What a DRTGG domain's helix-and-loop face asks of an antibody Fv

The awkward thing about this site is that it is two surfaces in one. Part of it is the greasy side of a few helices, which wants to be covered by carbon-rich side chains. Right beside that sit loops full of acidic groups, with exposed backbone and a few basic residues mixed in. A binder has to bury the first part without stranding charge there, and answer the second without putting like charges together. The target is a DRTGG domain-containing protein, and the binder is an antibody Fv with a heavy and a light chain. Everything below, structures and outcomes alike, comes from computation; nobody has measured binding here.

Target sequence: MRFPDISSCLECEEYHRGEAYESAVVEYVTAGDLMSEVLVFDKENLLLITALNSEQTLRTAHVVDALGVVLVNGKRPSDAMIKLASEMGISLLSTKKTLFDTCVALHYLISKAECGA

Starting Fv, heavy then light: VH: DVQLQESGPSLVKPSQTLSLTCSVTGDSITSTSRSWIRKFPGNRLEYMGYVRSLGGTYYNPSLKSRISITRDTSKNQYYLDLNSVTTEDTATYYCANHPGRYWGQGTLVTVSA VL: DIVLTQSPATLSVTPGNSVSLSCRASQSISGFLHWYQQKSHESPRLLIKAASFRESGIPSRFSGSGSGTDFTLSINSVETEDFGMYFCQQKYSQSQTFGGGTKLEIK

The predicted pose of the binder on its target:
Amino acid sequence: MRFPDISSCLECEEYHRGEAYESAVVEYVTAGDLMSEVLVFDKENLLLITALNSEQTLRTAHVVDALGVVLVNGKRPSDAMIKLASEMGISLLSTKKTLFDTCVALHYLISKAECGA
Amino acid sequence: DVQLQESGPSLVKPSQTLSLTCSVTGDSITSTSRSWIRKFPGNRLEYMGYVRSLGGTYYNPSLKSRISITRDTSKNQYYLDLNSVTTEDTATYYCANHPGRYWGQGTLVTVSA
Amino acid sequence: DIVLTQSPATLSVTPGNSVSLSCRASQSISGFLHWYQQKSHESPRLLIKAASFRESGIPSRFSGSGSGTDFTLSINSVETEDFGMYFCQQKYSQSQTFGGGTKLEIK
């Protein structure tokens, strides 16, 4: 999956586009609000899906070397979060979808290369 | 198996540029951010900086005007350049992945007239 | 910069006994602290990530605890291969820093 397809599929508001946004390939997705469980994740080219609208989300994403973060439930990150995302080179997006609906939409995108099809 | 190996000169004269190479096998250098760390005599460790999977860099502010970290993805190598070295830059230099799981064996660089 | 103070500087222990090593941060770093072991002539080895999560392949006698400013590495029933240097590292900020180290040596 690439970020433009993810953003289109999830109808995202884009708060920061990381370096090489259009060409970066997301290979793994983890979803959840417990950052302690994210911190043990051991996969490359990671996308984090979470409702946790906090600077700690970006710091966690940085530690695990995630490519991007999608905030669910229409959450709007603070200016401080956007600045951290920019400094860390991490894509920061938001969707109005719930966590469950976001995971379902991305599952379809992975398995069919199309959103909702 | 992932392996990192530092290479470069063991002796550098003051005011010259220290240039090191990290060669990576068993993994693509773009799979994680790639770091340089050094250990001074007396066991003090200093984080020097990193290059991200997508090419962005971070440099320790204490080194910012002197340090450059670059990469060559076709060779699966990344590089440290430290300009205008002094005897205080004498240290063992390590390359490592960002999470800190994989480290090179380290290379001692002595800066001496 | 965030200063990490490790204590004691040297800790002498008889194999089989348990020890605790301290790392104190100059400001809150939440849980973003890593612990490393470094033996003579070796590179650092990651033991504990994010204060309390043991890295794969690390023996269960190693454990980490703490949050905020005070962190502890515990070694239950120290074995002879455990002697060496131990460093903490904070990854809370991009200006990552290391502690000064604790030397664990045989009594």
């Amino acid at each position: 999956m690439r970020f433009p397809d993810i953003s289109s599929c999830l109808e995202c508001e884009e708060y920061h586009r990381g370096e090489a946004y259009e060409s970066a390939v997301v290979e793994y997705v983890t979803a959840g609000d417990l950052m302690s469980e994210v911190l043990v994740f051991d996969k490359e080219n990671l996308l984090l899906i979470t409702a946790l609208n906090s600077e700690q989300t970006l710091r966690t994403a940085h530690v695990v070397d995630a490519l991007g973060v999608v905030l669910v439930n229409g959450k709007r990150p603070s200016d401080a979060m956007i600045k951290l995302a920019s400094e860390m080179g991490i894509s920061l997006l938001s969707t109005k979808k719930t966590l469950f609906d976001t995971c379902v939409a991305l599952h379809y995108l992975i398995s069919k290369a199309e959103c909702g099809a | 198996d992932v392996q990192l190996q530092e290479s470069g000169p063991s002796l550098v004269k003051p005011s010259q540029t220290l240039s090191l190479t990290c060669s990576v096998t068993g993994d693509s250098i773009t799979s994680t951010s790639r770091s340089w760390i050094r250990k001074f005599p007396g066991n003090r460790l200093e984080y020097m900086g990193y290059v991200r999977s997508l090419g962005g860099t971070y440099y320790n502010p204490s080194l910012k005007s002197r340090i450059s970290i670059t990469r060559d993805t076709s060779k699966n190598q990344y590089y440290l350049d430290l300009n205008s070295v002094t005897t205080e830059d004498t240290a063992t230099y390590y390359c490592a992945n960002h999470p800190g799981r994989y480290w090179g064996q380290g290379t001692l660089v002595t800066v001496s007239a | 910069d965030i200063v990490l103070t490790q204590s004691p500087a040297t800790l002498s222990v008889t194999p089989g006994n348990s020890v605790s090593l301290s790392c104190r941060a100059s400001q809150s770093i939440s849980g973003f602290l890593h612990w490393y072991q470094q033996k003579s002539h070796e590179s650092p080895r990651l033991l504990i990530k994010a204060a309390s999560f043991r890295e794969s392949g690390i023996p269960s006698r190693f454990s980490g605890s703490g949050s905020g400013t005070d962190f502890t590495l515990s070694i239950n029933s120290v074995e002879t291969e455990d002697f060496g240097m131990y460093f903490c590292q904070q990854k809370y900020s991009q200006s990552q820093t290391f502690g000064g180290g604790t030397k664990l040596e045989i009594k």

Numbering simply runs along each chain as shown, so it isn't Kabat or IMGT. Binder residues are tagged heavy or light. In the starting model, the light chain covers the greasy helices: light F32, A50 and F53 lie against target S36, L39, V40 and V63, while light Y92 sits on target R59. The heavy chain handles the loops, with heavy S33 bonded to target D65, heavy R52 near target M88 and heavy R101 paired with target D42.

The first step is heavy S31L + heavy Y50W + light F53Y. In the starting design, heavy S31 rests on target E44, heavy Y50 on target H62, and light F53 on target S36 and V40. The triple mutation likely disfavors complex formation, by a large margin. The model gives no trustworthy placement, so there are no new contacts to read and no way to say which change is to blame. The starting design stays the current lead.

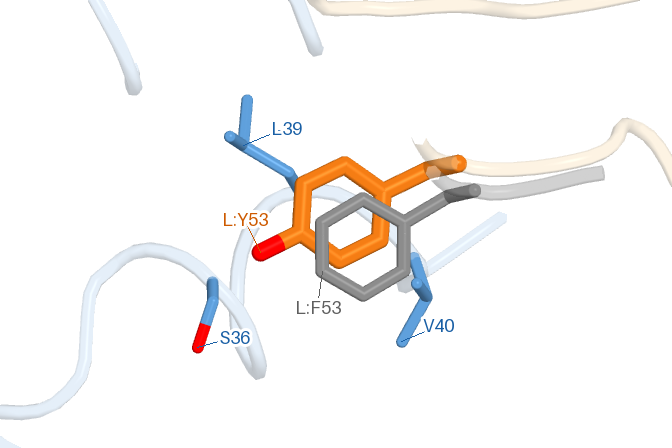
Light F53Y near target S36, L39 and V40, with the old side chain in gray, the new one in orange and the target's residues in blue. Here and below, any dashes link polar atoms that lie close in one sampled model; only those that persist from model to model count as bonds in the text.

Next comes heavy L54R + light Y92D. Heavy L54, in CDR-H2, packs against target E19, A20, A24 and L67; light Y92, in CDR-L3, covers target R59 and bonds to it through its own backbone. Predicted binding strength for this variant seems far lower than for the current lead. Again the interface can't be placed with confidence. One possible reason is that arginine brings charge to a spot lined partly by small, greasy residues, but the two mutations can't be separated. Neither is kept.

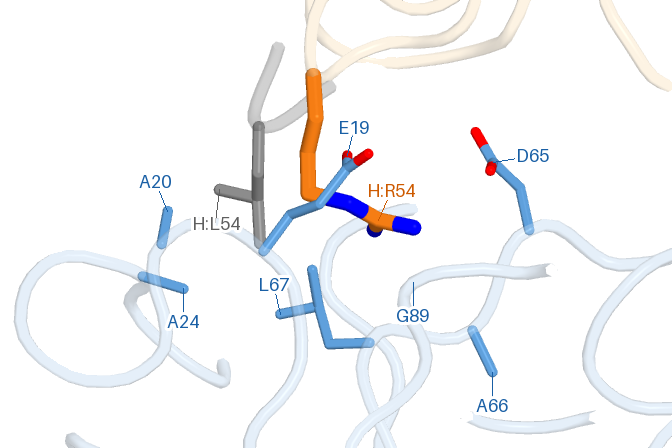
Heavy L54R near target E19, A20, A24 and L67.

Now CDR-H3, with heavy H98F + heavy P99K. Heavy H98 bonds to the backbone of target H62 and touches target D65, while heavy P99 has no steady contact. The binder is changed by this pair, and what follows for predicted binding is a large enhancement. Heavy F98 now packs on target H62, V63 and D65. Heavy K99 forms a salt bridge with target D42 and bonds to the backbone of target K43 and V64. A lysine facing an acidic loop probably helps, though the pair shares the credit. Both mutations carry forward into the new current lead.

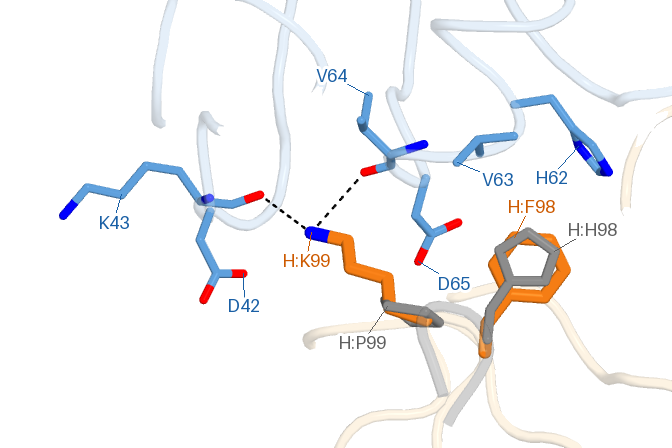
Heavy H98F and heavy P99K near target D42, H62, V63, V64 and D65.

The following step is heavy T57V + heavy K99A. Heavy T57 only grazes target E19; heavy K99 holds the salt bridge and backbone bonds just described. The modelled grip of this variant on the target loosens greatly. Heavy V57 still grazes E19, but heavy A99 reaches nothing steadily, and heavy R101 pairing with target D42 doesn't make up for it. The likely reason is the lost lysine charge, since position 57 looks much as before. The lead is unchanged.

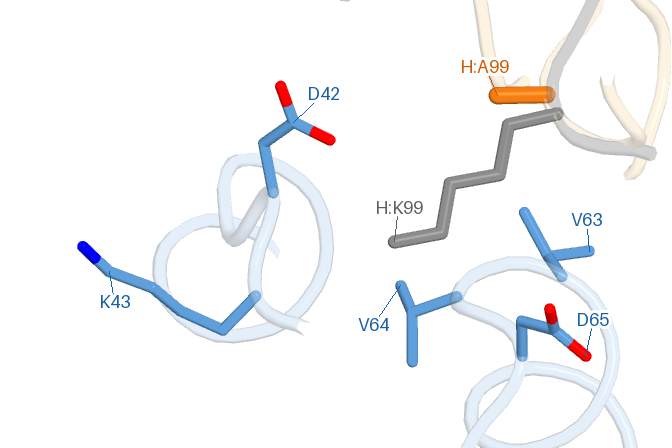
Heavy K99A near target D42, K43, V64 and D65.

Then heavy S31T + heavy L54M. In the lead, heavy S31 hydrogen-bonds to target E44 and heavy L54 packs on target E19, A24 and L67. This pair likely leaves complex formation about where it was. Heavy T31 still touches E44, and heavy M54 covers E19, A20 and A24. Swapping one greasy side chain for another of similar size is a mild change, which may be why little moves. The lead stays as it was.

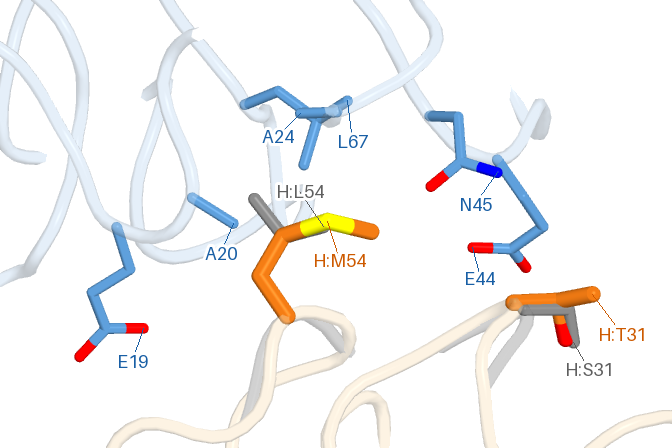
Heavy S31T and heavy L54M near target E19, A20, A24, E44 and L67.

Heavy F98L + light F53L trims two aromatics at once. Heavy F98 packs on target H62, V63 and D65, and light F53 on target S36 and L39. Predicted binding strength seems lower than for the current lead. Heavy L98 keeps only D65, while light L53 shifts to L39 and V40. Leucine is smaller and lacks the flat ring, so the thinner cover at heavy 98 is a plausible cause, though light 53 changed too. Both mutations are dropped.

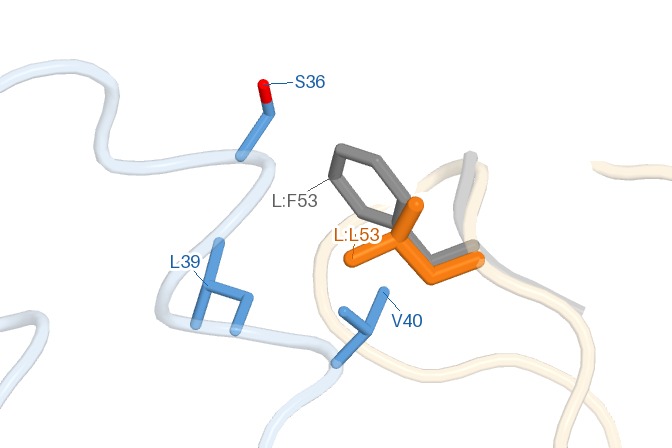
Light F53L near target S36, L39 and V40.

The next step is heavy S31K + heavy S53W + light Y92W. Heavy S31 bonds to target E44, heavy S53 just grazes target N45 and L67, and light Y92 covers target R59. The binder is changed by all three, and the expected result is impaired binding. Yet heavy K31 still touches E44, heavy W53 gains packing on A20, A24 and L67, and light W92 keeps both of its predecessor's contacts. The contacts don't explain the drop. The lead holds.

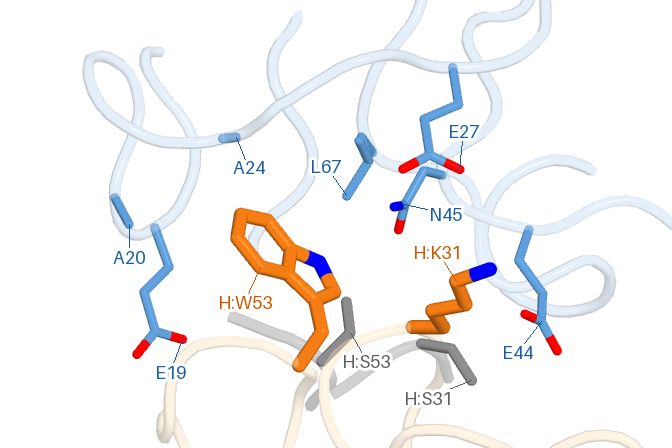
Heavy S31K and heavy S53W near target A20, A24, E44 and L67.

Heavy S31N + heavy L54G goes back to two familiar positions. As before, heavy S31 bonds to target E44 and heavy L54 packs on target E19, A24 and L67. The predicted grip on the target tightens. On paper that is surprising: heavy N31 only skims E44 and N45, and heavy G54, with no side chain, skims E19 and A20. Heavy K99 does gain contact with target D65, but the listed contacts don't really account for the gain. Both mutations join the current lead.

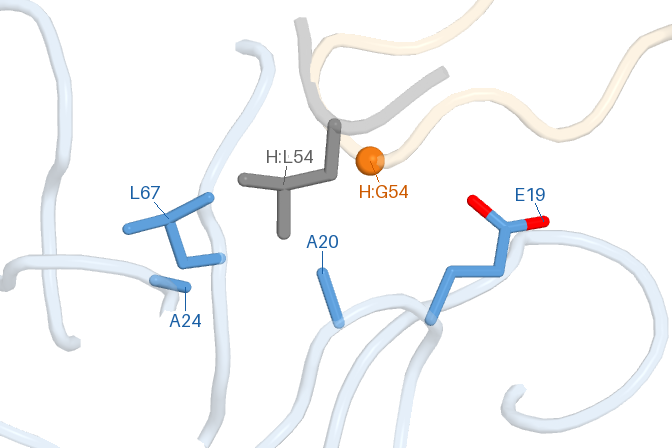
Heavy L54G near target E19, A20, A24 and L67.

Heavy S53K + light H34F + light Q96S follows. All three old residues are marginal: heavy S53 grazes target L67, light H34 grazes target V63, and light Q96 grazes target H62. This combination likely favors complex formation. Heavy K53 now makes salt bridges with target E44 and D65, light F34 packs on V63, and light S96 touches nothing steadily. Lysine between two acids is the most obvious help, with a greasy ring on a valine as a second candidate; nothing separates them. All three are carried forward.

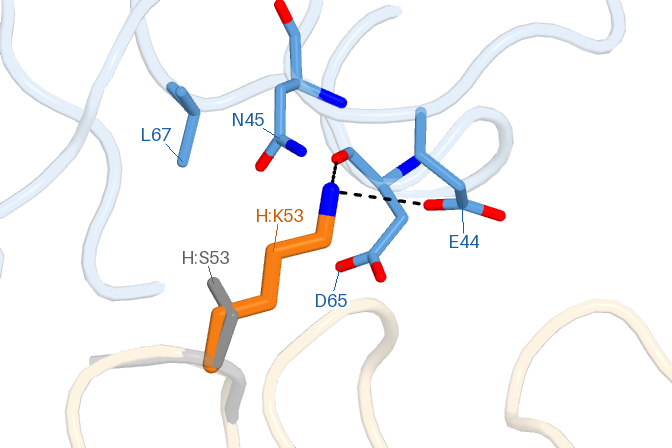
Heavy S53K near target E44, D65 and L67.

Heavy Y50H + heavy G55S + light F32M comes next. Heavy Y50 lightly touches target H62, heavy G55 lightly touches target E19, and light F32 packs on target R59, T60 and V63. Predicted binding strength seems lower than for the current lead. Heavy H50 and heavy S55 have no steady contact, whereas light M32 keeps its neighbors and adds L39. Elsewhere, heavy K53 loses its salt bridge with target E44, which may contribute. No single mutation can be blamed, and the lead stays.

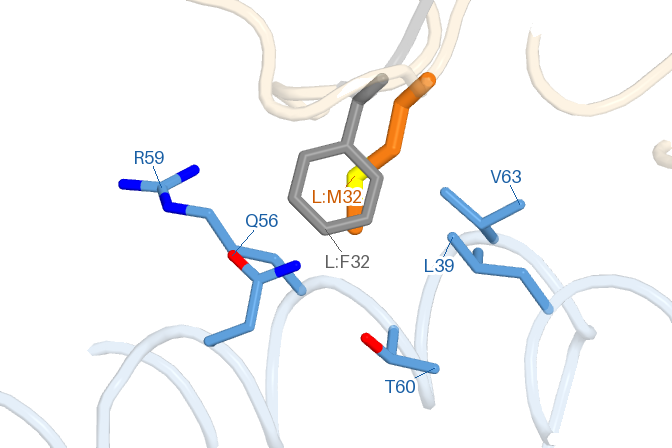
Light F32M near target L39, R59, T60 and V63.

Then heavy G54K + heavy G56N + light F53R. Heavy G54 skims target E19 and A20, heavy G56 bonds to E19 through its backbone, and light F53 packs on target S36, L39 and V40. The binder is changed by these three, and binding is predicted to be impaired. Heavy K54 and N56 both touch E19 more fully, and light R53 finds a salt bridge with target E37 but keeps only V40 from the greasy patch. Trading greasy cover for charge there is one possible cost. None is kept.

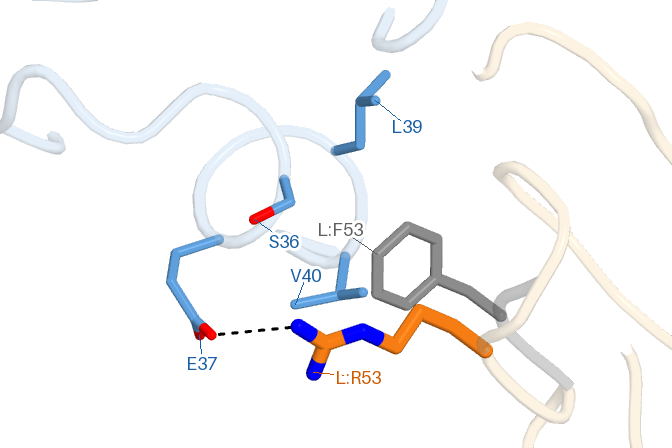
Light F53R near target S36, E37, L39 and V40.

Heavy T32I + light Y92F removes a hydroxyl from each chain. Heavy T32 hydrogen-bonds to target E44 and D65, and light Y92 sits on target R59. The modelled grip neither tightens nor loosens appreciably. Heavy I32 packs on both acids without the hydrogen bonds, and light F92 keeps its backbone bond and its place on R59. Apparently neither hydroxyl matters much, unless the two effects cancel. The lead is unchanged.

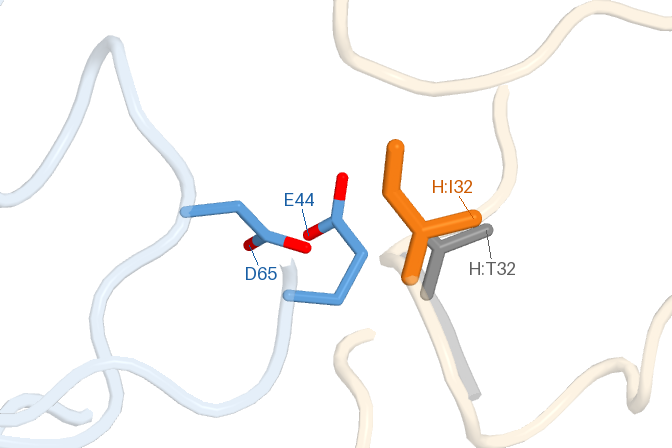
Heavy T32I near target E44 and D65.

Heavy S33D + heavy F98Y is next. Heavy S33 bonds to target D65 through both backbone and side chain, and heavy F98 packs on target H62 and D65. This pair likely disfavors complex formation, and strongly. Heavy D33 keeps the backbone bond but sets its negative charge beside D65, while heavy Y98 holds H62 alone. Acid against acid is the likeliest culprit, though the tyrosine may share the blame. The lead stands.

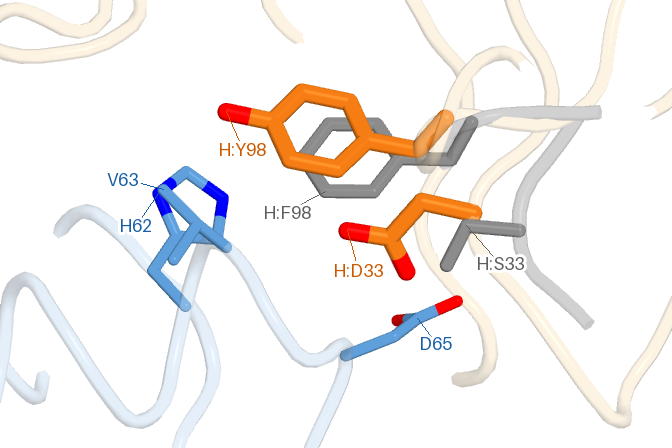
Heavy S33D and heavy F98Y near target H62, V63 and D65.

On the light chain, light A50E + light K91T. Light A50 packs on target L39, and light K91 barely meets target H62 and V63. Predicted binding strength seems lower than for the current lead. Light E50 touches L39 and V63, and light T91 looks much like the lysine did. A charged group pressed against leucine and valine is a reasonable explanation. Neither mutation is adopted.

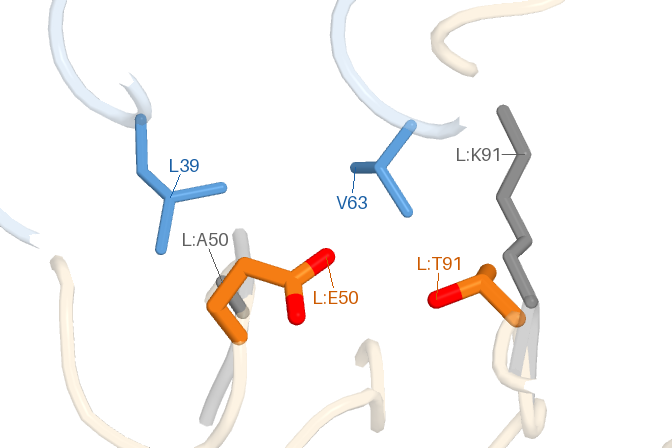
Light A50E and light K91T near target L39 and V63.

Heavy R52K + light Y92E follows. Heavy R52 forms a salt bridge with target E19, bonds to the backbone of target E87 and packs on target M88 and G89; light Y92 covers target R59. The binder is changed by both, and the predicted consequence is impairment. Heavy K52 pairs with D65 instead and gives up all the old contacts, while light E92 even adds a salt bridge to R59. The loss around heavy 52 is the likelier cause. The lead remains.

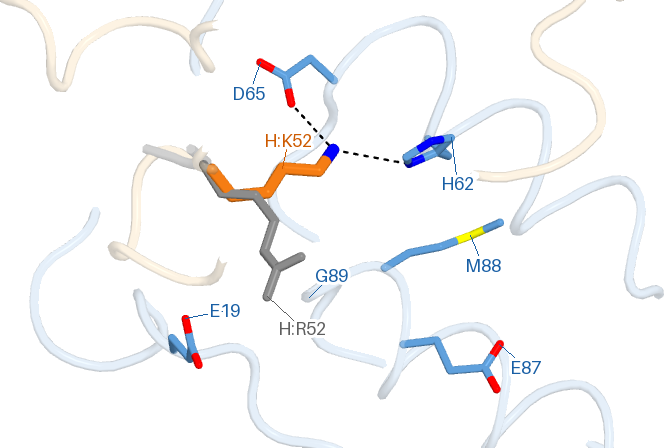
Heavy R52K near target E19, D65, E87, M88 and G89.

The last step is heavy T32S + light F53S + light Q94M. Heavy T32 bonds to target E44 and D65, light F53 packs on target S36, L39 and V40, and light Q94 bonds to the backbone of target E87 and touches M88. The predicted grip on the target stays about level. Heavy S32 only skims its two acids, light S53 keeps just V40, and light M94 swaps the hydrogen bond for packing on E87 and M88. That greasy contact may offset losses elsewhere, but this is uncertain. The current lead is not replaced.

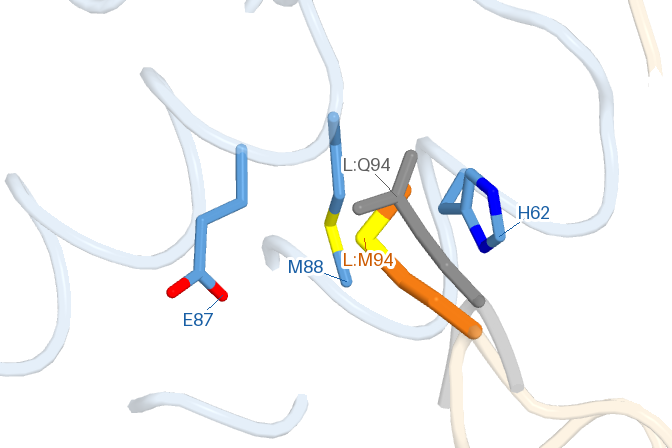
Light Q94M near target H62, E87 and M88.

So the best design overall is the one reached with heavy S53K + light H34F + light Q96S, on top of heavy H98F + heavy P99K and heavy S31N + heavy L54G. It is predicted to bind far better than the starting Fv, with a confidently modelled interface.

Best design, heavy then light: VH: DVQLQESGPSLVKPSQTLSLTCSVTGDSITNTSRSWIRKFPGNRLEYMGYVRKGGGTYYNPSLKSRISITRDTSKNQYYLDLNSVTTEDTATYYCANFKGRYWGQGTLVTVSA VL: DIVLTQSPATLSVTPGNSVSLSCRASQSISGFLFWYQQKSHESPRLLIKAASFRESGIPSRFSGSGSGTDFTLSINSVETEDFGMYFCQQKYSQSSTFGGGTKLEIK

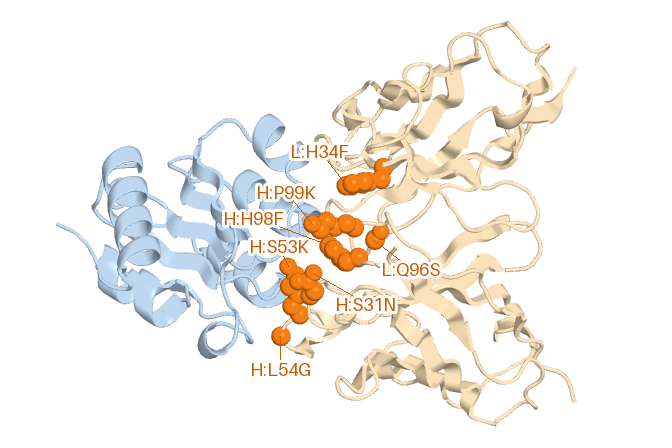
The whole final complex, with the target in pale blue, the binder in pale orange and the side chains that differ from the start as orange spheres.

What does this target want from a binder? Going by the predictions, the heavy chain should bring positive charge to the acidic loops. Lysine is favored at heavy 99, where alanine does badly, and at heavy 53, though it arrived there with two other mutations. Heavy 52 seems to want arginine over lysine. Heavy 33 is best left small and uncharged, because acid there faces target D65. Phenylalanine looks best at heavy 98, with leucine and tyrosine both in losing combinations. Heavy 54 favors glycine, with arginine and lysine both in weaker variants. Heavy 31 does best as asparagine, and heavy 32 is forgiving.

The light chain should stay mostly greasy over target L39, V40 and V63. Keep alanine rather than glutamate at light 50, and an aromatic at light 34 looks useful. Light 92 takes phenylalanine as well as tyrosine, but aspartate, glutamate and tryptophan all sit in losing combinations. Light 53 is less clear: tyrosine, leucine and arginine come with losses, yet serine comes with no net change. Avoid acid near target D65 and charge against the greasy helix, and don't assume more contacts mean better binding, since several variants here gain contacts and are still predicted to be worse.